Mutations in a nanobody modelled against a Bacteroidota ferredoxin

The target is a ferredoxin from Bacteroidota, a member of a family of small iron–sulfur electron carriers. The site comprises the helical residues Ile68, Leu71, Asn72 and Gln73 and the loop residues Lys63 and Phe75 to Lys79. All structures and binding outcomes described here are computed predictions, not measurements.

Target sequence: MINITIIDQDNNEHKIELDENCGLNLMEVCKTNDIDVEGVCGGMALCATCHCLVESNHKLEKKQDAEIAMLNQCFNLEKNSRLSCQIQVSKEIDGLNIRLIGDY

Starting nanobody (VHH, 118 residues): QVKLEESGGGLVQAGGSLRLSCAASGSIFTLLWMGWFRQAPGKEREFVADIRGIRGITYYADSVKGRFTIYRDNYKNTVYLQMNSLKPEDTAVYYCNAYDLADEEDYWGQGTQVTVSS

Here is the predicted structure of the unmutated complex.
């Protein structure tokens, strides 16, 4: 079991306990916990609505070309920007803090 | 490797204008975040302005807002800093900066001196 923190667009904090082998990405975790996320692209890194900021000190998996291309189209892009659909649940993300931005 | 070549620095009277240029090579220009930092004698290097992403969204330090304008020419792989209404406190070495989101690396130019006389 791992613990992550998700700060939604209303600045509400969600502390979530997860099975590290659940097979979900963080966009899917938000949906299963009724946290408002507009991940209509199904985790293909085709939608900027998954835009989040990683606010903890983790070394995440390297961004793939599709994620980089989509991030470069975002309005509120920061060096700690990721797409939540591209972050897989694993034991390596235990203690992860993310802030949902969206890009509307 | 990204290589940056700055130009356009010099001596100017207060209230005057200068335009800095920075030409980039060695990467896909539109994937680079391009910007300017400056360092005055005895001070830390500080952010001035940058331009990010394919949309070209611009950001400015509060101290230069309304006086400086950053823009780019994607055909020349060059970013510009138009500096108007210059003040003596703008005196510094100005460094071009590029950040490559893909490799998460910062690249720096050699610097160009800007001196604003009263």
């Amino acid at each position: 079991m791992i613990n992550i923190t998700i700060i939604d667009q209303d600045n509400n904090e969600h502390k979530i306990e997860l099975d590290e082998n659940c097979g979900l990405n963080l966009m899917e975790v938000c949906k299963t916990n009724d946290i408002d996320v507009e991940g209509v692209c199904g985790g293909m890194a085709l939608c900027a609505t998954c835009h989040c900021l990683v606010e903890s000190n983790h070394k995440l998996e390297k961004k793939q070309d599709a994620e980089i291309a989509m991030l470069n189209q975002c309005f509120n892009l920061e060096k700690n920007s990721r797409l939540s659909c591209q972050i897989q649940v694993s034991k390596e993300i235990d203690g992860l803090n993310i802030r949902l931005i969206g890009d509307y | 490797q990204v290589k940056l070549e700055e130009s356009g620095g010099g001596l100017v009277q207060a209230g005057g204008s200068l335009r800095l240029s920075c030409a980039a090579s060695g990467s896909i220009f539109t994937l680079l975040w391009m910007g300017w930092f400056r360092q005055a004698p005895g001070k830390e290097r500080e952010f001035v302005a940058d331009i990010r992403g394919i949309r070209g969204i611009t950001y400015y330090a509060d101290s230069v807002k309304g006086r400086f304008t950053i823009y780019r020419d994607n055909y020349k792989n060059t970013v510009y800093l138009q500096m108007n209404s210059l003040k003596p406190e703008d005196t510094a070495v100005y460094y071009c900066n590029a950040y490559d989101l893909a490799d998460e690396e910062d690249y720096w130019g050699q610097g160009t001196q800007v001196t604003v006389s009263s």

Numbering is sequential along each chain rather than by an antibody scheme. All mutations are in the binder, and every residue cited between 63 and 81 belongs to the target. Each variant is built on and compared with the template, the best design up to that point.

In the starting model, binder Trp33 in CDR1 lies against target Leu77, Glu78 and Lys79. In CDR2, Arg52 forms a salt bridge with Glu78, and Arg52, Ile54, Arg55 and Tyr59 hydrogen-bond to the target backbone, while Arg55 and Ile57 flank Phe75. In CDR3, Tyr99 rests on Lys79, and Glu104 and Asp106 pair with Lys63 and Lys79, respectively.

After p.Trp33Asp in CDR1, the predicted affinity for the target is lower. Tryptophan covers target Leu77, Glu78 and Lys79, whereas the variant cannot be placed reliably. A short carboxylate probably offers too little nonpolar surface and may be repelled by Glu78.

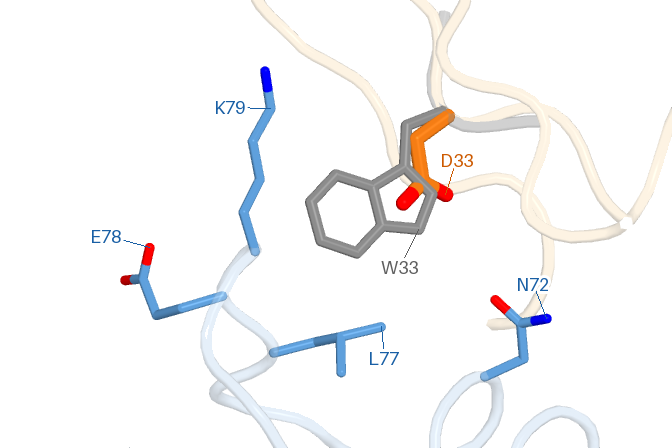
Close-up of p.Trp33Asp laid onto the template's pose, with the old side chain gray, the new one orange and target Asn72, Leu77, Glu78 and Lys79 blue. Throughout, dashed lines are the polar contacts of just the one model drawn; the description keeps to bonds found in a majority of the models.

Judged against the template, the modelled hold of p.Arg55Ser in CDR2 is looser. Arginine hydrogen-bonds to the backbone of target Gln73 and lies along Phe75. The variant's position is uncertain, but serine is presumably too short to do both jobs.

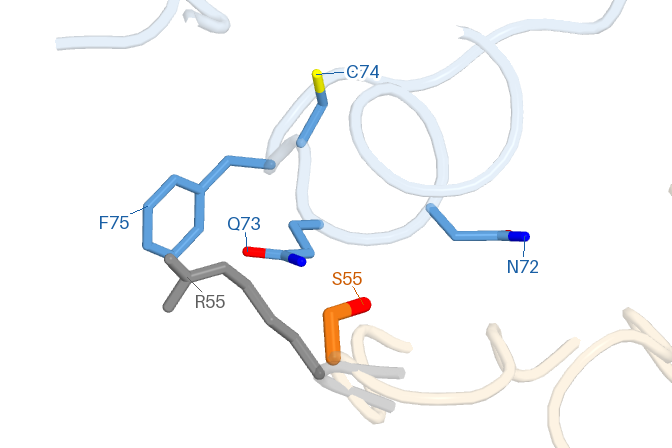
p.Arg55Ser laid onto the template's pose, with target Asn72 to Phe75.

The p.Trp33Met variant is predicted to bind far more tightly than the template. Methionine retains the contacts with target Leu77, Glu78 and Lys79. Elsewhere, binder Ile54 gains a backbone hydrogen bond to Asn72, and Leu101 reaches Leu77. A slimmer, flexible nonpolar chain may let the neighbouring loops settle closer. This variant becomes the template.

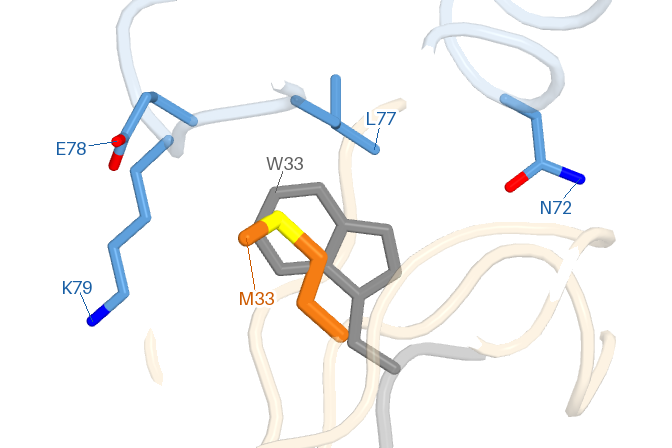
p.Trp33Met with target Asn72, Leu77, Glu78 and Lys79.

The CDR3 pair p.Asp100Asn and p.Leu101Ser gives a computed improvement on the template. Position 100 makes no lasting contact in either form. Ser101 keeps the backbone hydrogen bond to target Lys63 but gives up Leu77. Binder Leu32 now meets Ile68, while Tyr59 loses its bond to the Phe75 backbone. Serine may leave Leu32 more room, although the two mutations' effects cannot be separated. Both are carried forward.

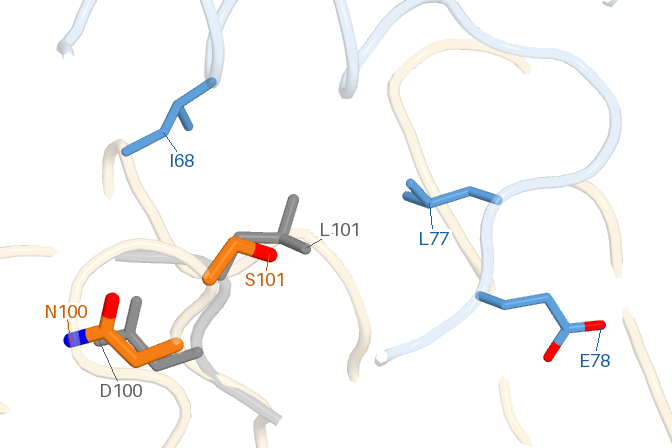
p.Leu101Ser and p.Asp100Asn with target Ile68, Leu77 and Glu78.

After p.Gly53Leu in CDR2 and p.Ser101Ala, the predicted affinity is lower. Gly53 grazes target Asn72 and Leu77, whereas leucine makes no consistent contact. Ala101 trades the Lys63 bond for contact with Ile68, and binder Arg55 gains contact with Gln73. Binder Leu32, however, leaves Ile68, Leu71 and Asn72, which plausibly outweighs those gains.

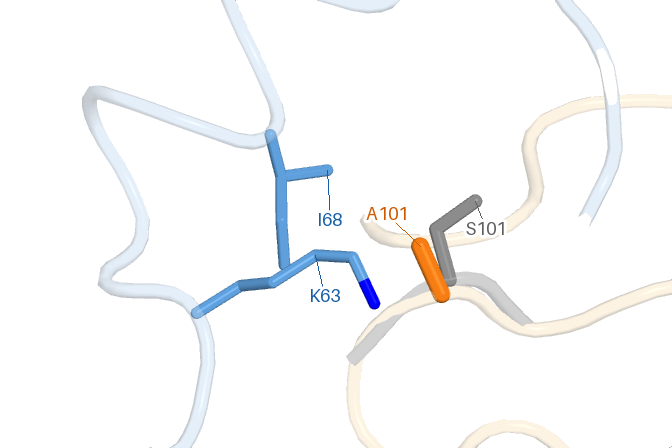
p.Ser101Ala with target Lys63 and Ile68.

Judged against the template, the modelled hold of p.Arg55Asp with p.Tyr99Trp is far looser. In the template, Arg55 engages target Gln73 and Phe75, and Tyr99 both rests on Lys79 and hydrogen-bonds to its backbone. The variant has no dependable binding geometry. Lost reach at 55, the lost hydroxyl at 99, or both could be responsible.

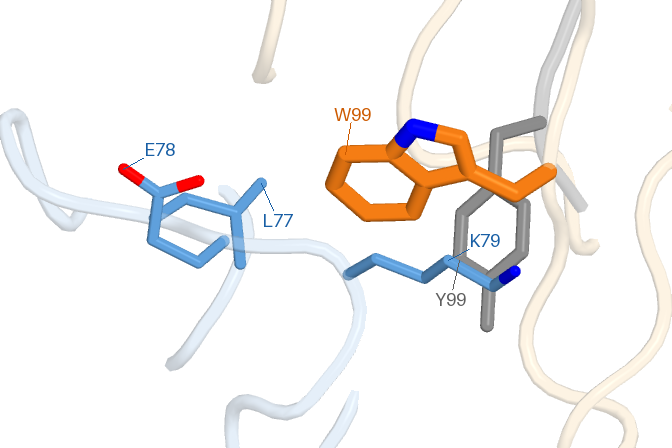
p.Tyr99Trp with target Leu77, Glu78 and Lys79.

The variant combining p.Arg55Tyr and p.Ser101Arg is expected to bind far less tightly than the template. No reliable arrangement replaces the contacts of Arg55 with target Gln73 and Phe75, or of Ser101 with Lys63. Tyrosine could suit Phe75 but lacks arginine's flexible hydrogen-bond donor, and Arg101 would bring positive charge near Lys63.

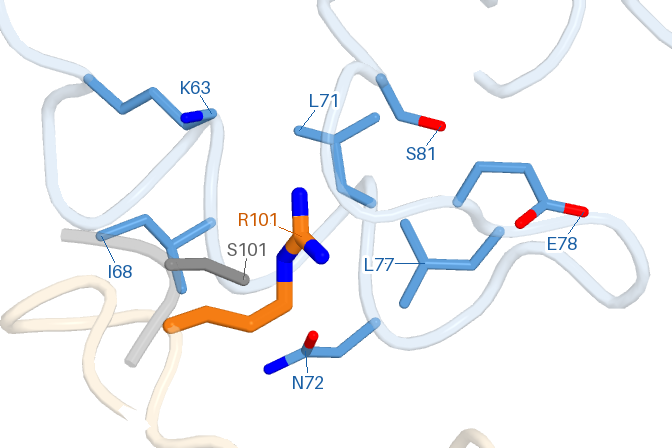
p.Ser101Arg with target Lys63, Ile68, Leu71, Asn72, Leu77, Glu78 and Ser81.

For p.Phe29Tyr in CDR1, the computed result is essentially no change from the template. Neither ring stays in contact with the target, so the added hydroxyl apparently has little to act on. The template keeps Phe29.

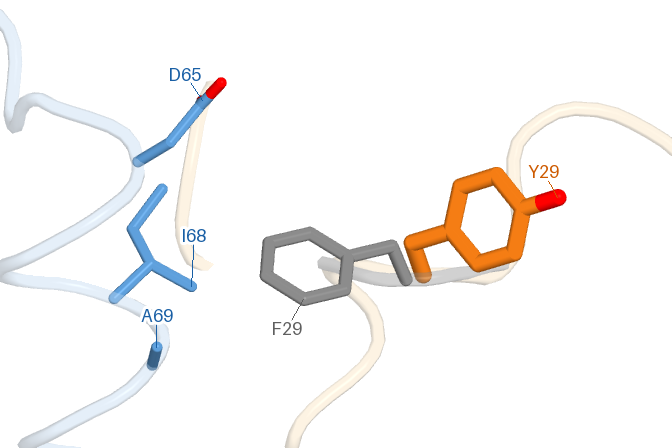
p.Phe29Tyr with target Asp65, Ile68 and Ala69.

After p.Tyr99Ser in CDR3, the predicted affinity is much lower. Serine only brushes target Lys79, losing tyrosine's close contact and its hydrogen bond to the lysine backbone. Binder Ile57 also slips off Phase75's ring. A hydroxyl alone seems insufficient without the aromatic ring that positions it and covers the lysine's nonpolar stem.

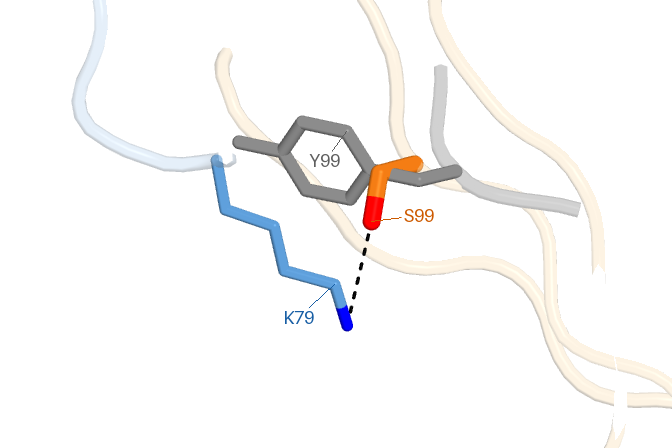
p.Tyr99Ser with target Lys79.

Judged against the template, the modelled hold of p.Ser101Trp is far looser. Tryptophan reaches target Ile68, Leu71 and Leu77, but the backbone bond to Lys63 disappears, and binder Leu32 loses Ile68, Leu71 and Asn72. The indole appears to compete with Leu32 for the same helix surface, so its new contacts displace existing ones.

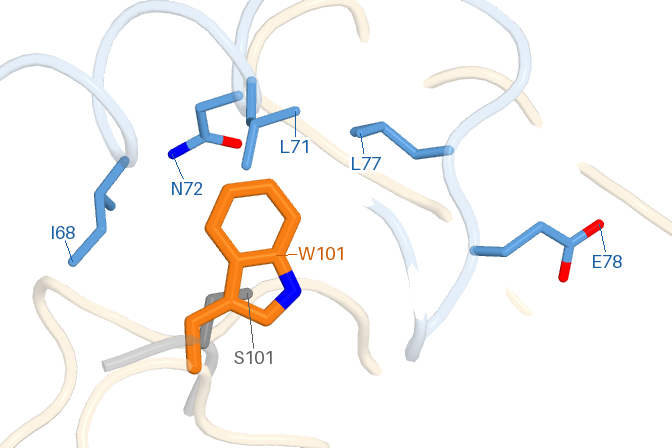
p.Ser101Trp with target Ile68, Leu71, Asn72, Leu77 and Glu78.

The variant carrying p.Ser101Arg and p.Asp106Asn in CDR3 is predicted to bind far less tightly than the template. Ser101 bonds to target Lys63 and Asp106 forms a salt bridge with Lys79, whereas the variant's placement is unresolved. Both mutations make the loop more positive opposite these lysines, a plausible shared cause.

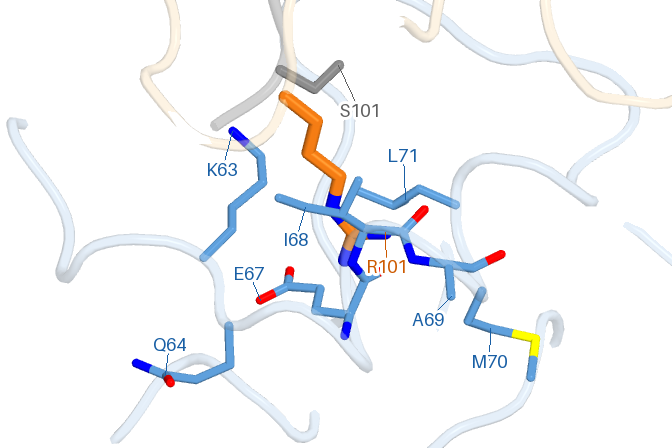
p.Ser101Arg laid onto the template's pose, with target Lys63, Gln64 and Glu67 to Leu71.

For p.Arg55Thr, the computed result is a large regression from the template. The contacts with target Gln73 and Phe75 give way to a poorly defined complex. Like serine, threonine probably cannot extend along the phenyl ring while bonding to the target backbone.

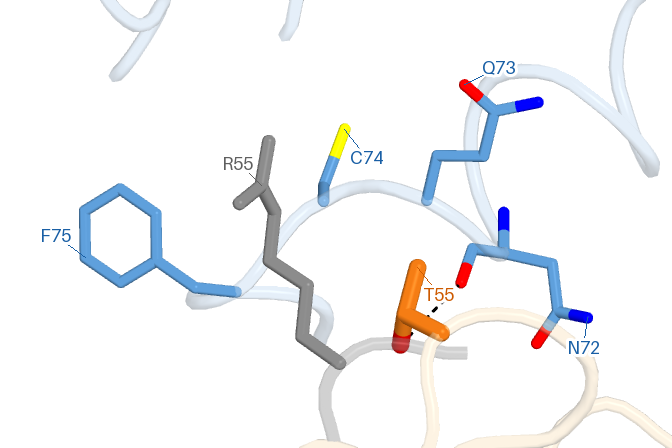
p.Arg55Thr with target Asn72 to Phe75.

After p.Leu32Glu in CDR1 and p.Ile54Gln in CDR2, the predicted affinity is much lower. Leu32 spans target Ile68, Leu71, Asn72 and Leu77, but glutamate retains only Leu77. Gln54 keeps the backbone-to-backbone bond and contact with Asn72, losing the additional hydrogen bond there and the contact with Gln73. Binder Thr30 leaves Ile68, and Ser101 bonds to Lys63 through its side chain instead of its backbone. Polar replacements seem ill suited to this largely nonpolar surface.

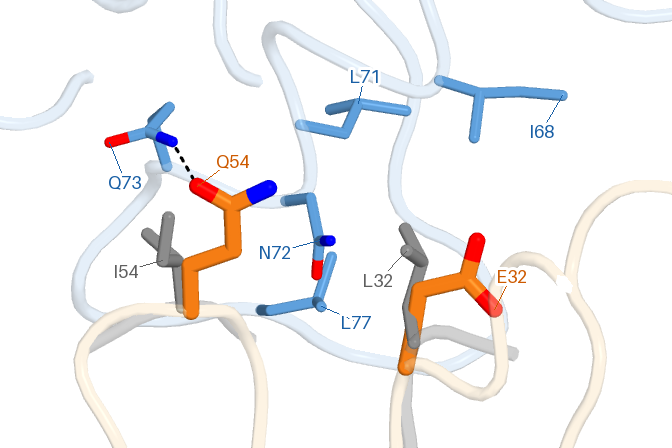
p.Leu32Glu and p.Ile54Gln with target Ile68, Leu71, Asn72, Gln73 and Leu77.

Judged against the template, the modelled hold of p.Thr30Met in CDR1 with p.Ile54Leu is far looser. Methionine touches target Ile68 as threonine does. Leu54, like glutamine, stays on Asn72 but loses the additional hydrogen bond and the Gln73 contact, while binder Leu32 leaves Ile68 and Leu71. Isoleucine's branching may matter, or the longer Met30 may crowd Leu32.

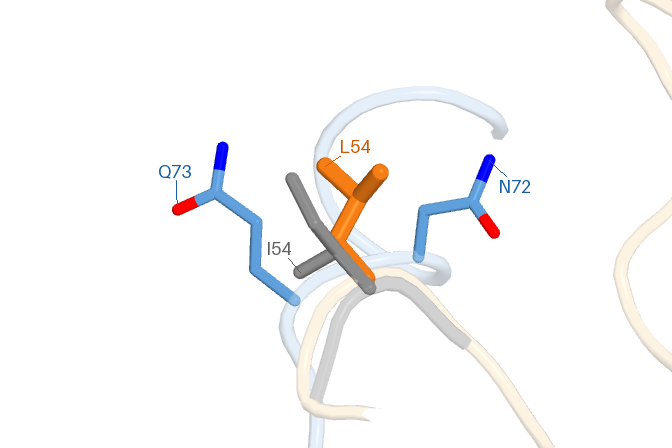
p.Ile54Leu with target Asn72 and Gln73.

The variant combining p.Leu32Ile and p.Arg55Ser is expected to bind far less tightly than the template. Ile32 keeps target Asn72 and Leu77 but misses Ile68 and Leu71, and Ser55 makes no sustained contact. Binder Ile54 loses Gln73 and its additional bond to Asn72, although Ser101 picks up Ile68. Since p.Arg55Ser is already unfavorable alone in the starting design, the cost of isoleucine is unclear.

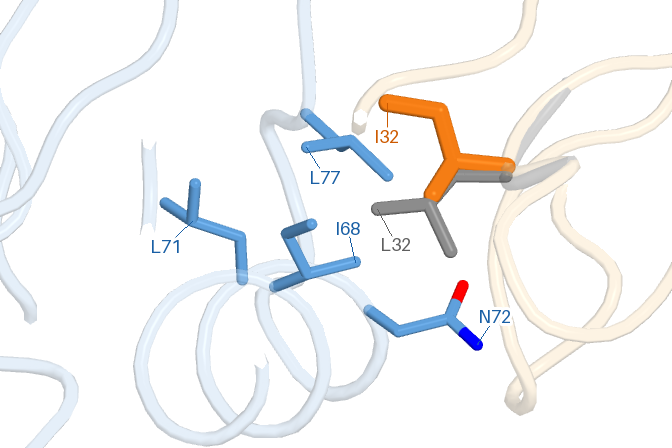
p.Leu32Ile with target Ile68, Leu71, Asn72 and Leu77.

The pair p.Gly53His and p.Ser101Asp gives a large computed regression from the template. Gly53 lies lightly against target Asn72 and Leu77, and Ser101 bonds to Lys63, but the variant finds no trustworthy placement. Histidine may crowd the CDR2 turn, or aspartate may sit poorly near Ile68 despite the neighbouring lysine.

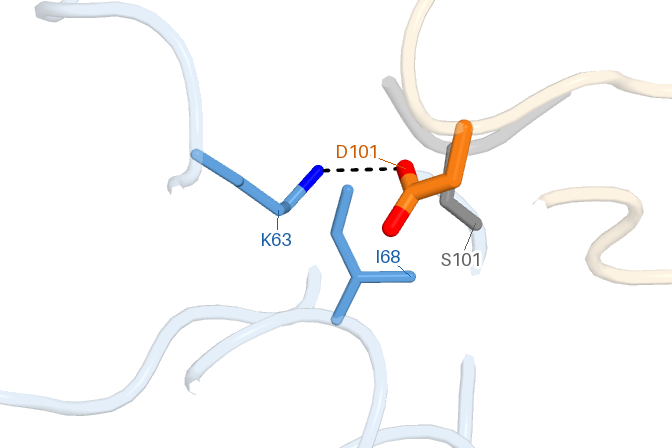
p.Ser101Asp with target Lys63 and Ile68.

After p.Arg52Met in CDR2 and p.Glu104Phe in CDR3, the predicted affinity is much lower. Arg52 pairs with target Glu78 and bonds to the Leu77 backbone, while Glu104 pairs with Lys63. Neither nonpolar replacement can form a salt bridge, which may explain why no well-defined complex emerges, though their separate costs are unknown.

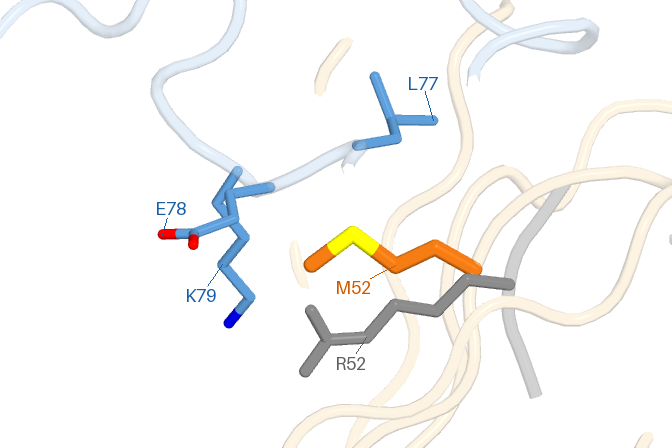
p.Arg52Met with target Leu77, Glu78 and Lys79.

Judged against the template, the modelled hold of p.Phe29Ser with p.Ser101Phe is firmer. Position 29 remains without a stable contact. Phe101 keeps the backbone bond to target Lys63 and adds contacts with Leu71, Leu77, Glu78 and Lys79, while binder Tyr99 loses its bond to the Lys79 backbone. Unlike tryptophan, the phenyl ring leaves Leu32 in place. That fit is a likely source of the gain, although p.Phe29Ser may contribute. Both mutations are carried forward.

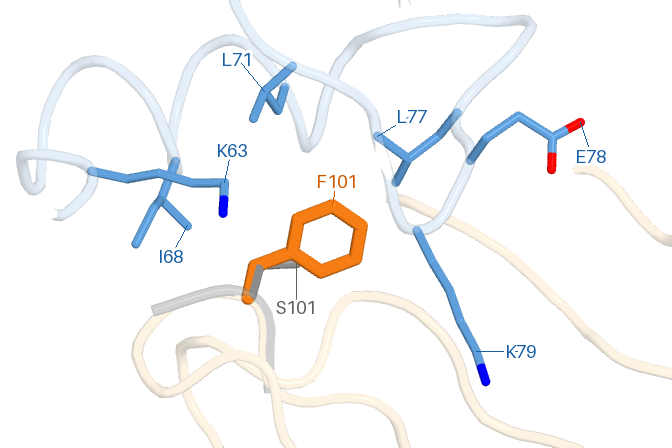
p.Ser101Phe with target Lys63, Ile68, Leu71, Leu77, Glu78 and Lys79.

This variant is the best design overall. It differs from the start by p.Phe29Ser, p.Trp33Met, p.Asp100Asn and p.Leu101Phe, is predicted to bind far better, and has a confidently modelled interface.

Final sequence: QVKLEESGGGLVQAGGSLRLSCAASGSISTLLMMGWFRQAPGKEREFVADIRGIRGITYYADSVKGRFTIYRDNYKNTVYLQMNSLKPEDTAVYYCNAYNFADEEDYWGQGTQVTVSS

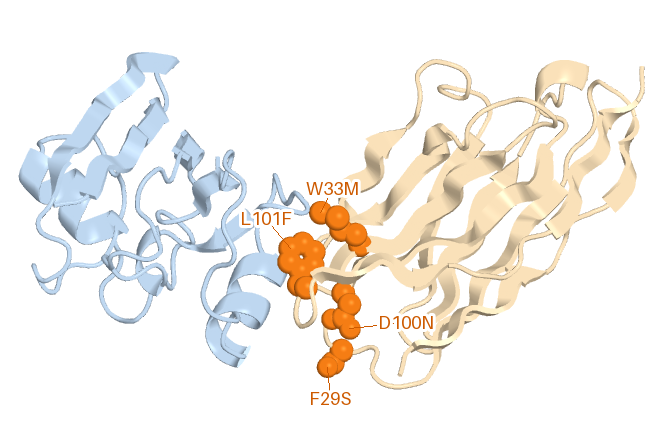
The whole final complex, with the target pale blue, the binder pale orange and side chains that differ from the start as orange spheres.

The predictions favor closely fitted nonpolar residues over the target's helix and Leu77. Binder Leu32 covers Ile68, Leu71, Asn72 and Leu77, with Thr30 beside it on Ile68, and Ile54 holds Asn72 and Gln73. Flexible Met33 suits the Leu77 to Lys79 stretch better than tryptophan or aspartate. At 101, the favored designs keep the backbone bond to Lys63 without displacing Leu32, and the best carries phenylalanine.

Around this core, the models favor long Arg55 and nonpolar Ile57 at target Phe75, aromatic Tyr99 on Lys79, and complementary charges: Arg52 for Glu78, Glu104 for Lys63 and Asp106 for Lys79. They argue against shortening Arg55 or Tyr99 and against tryptophan at 101. On evidence from paired mutations only, they also disfavor charge at 32 or 101, replacing Gly53 or Ile54, and removing the salt bridges.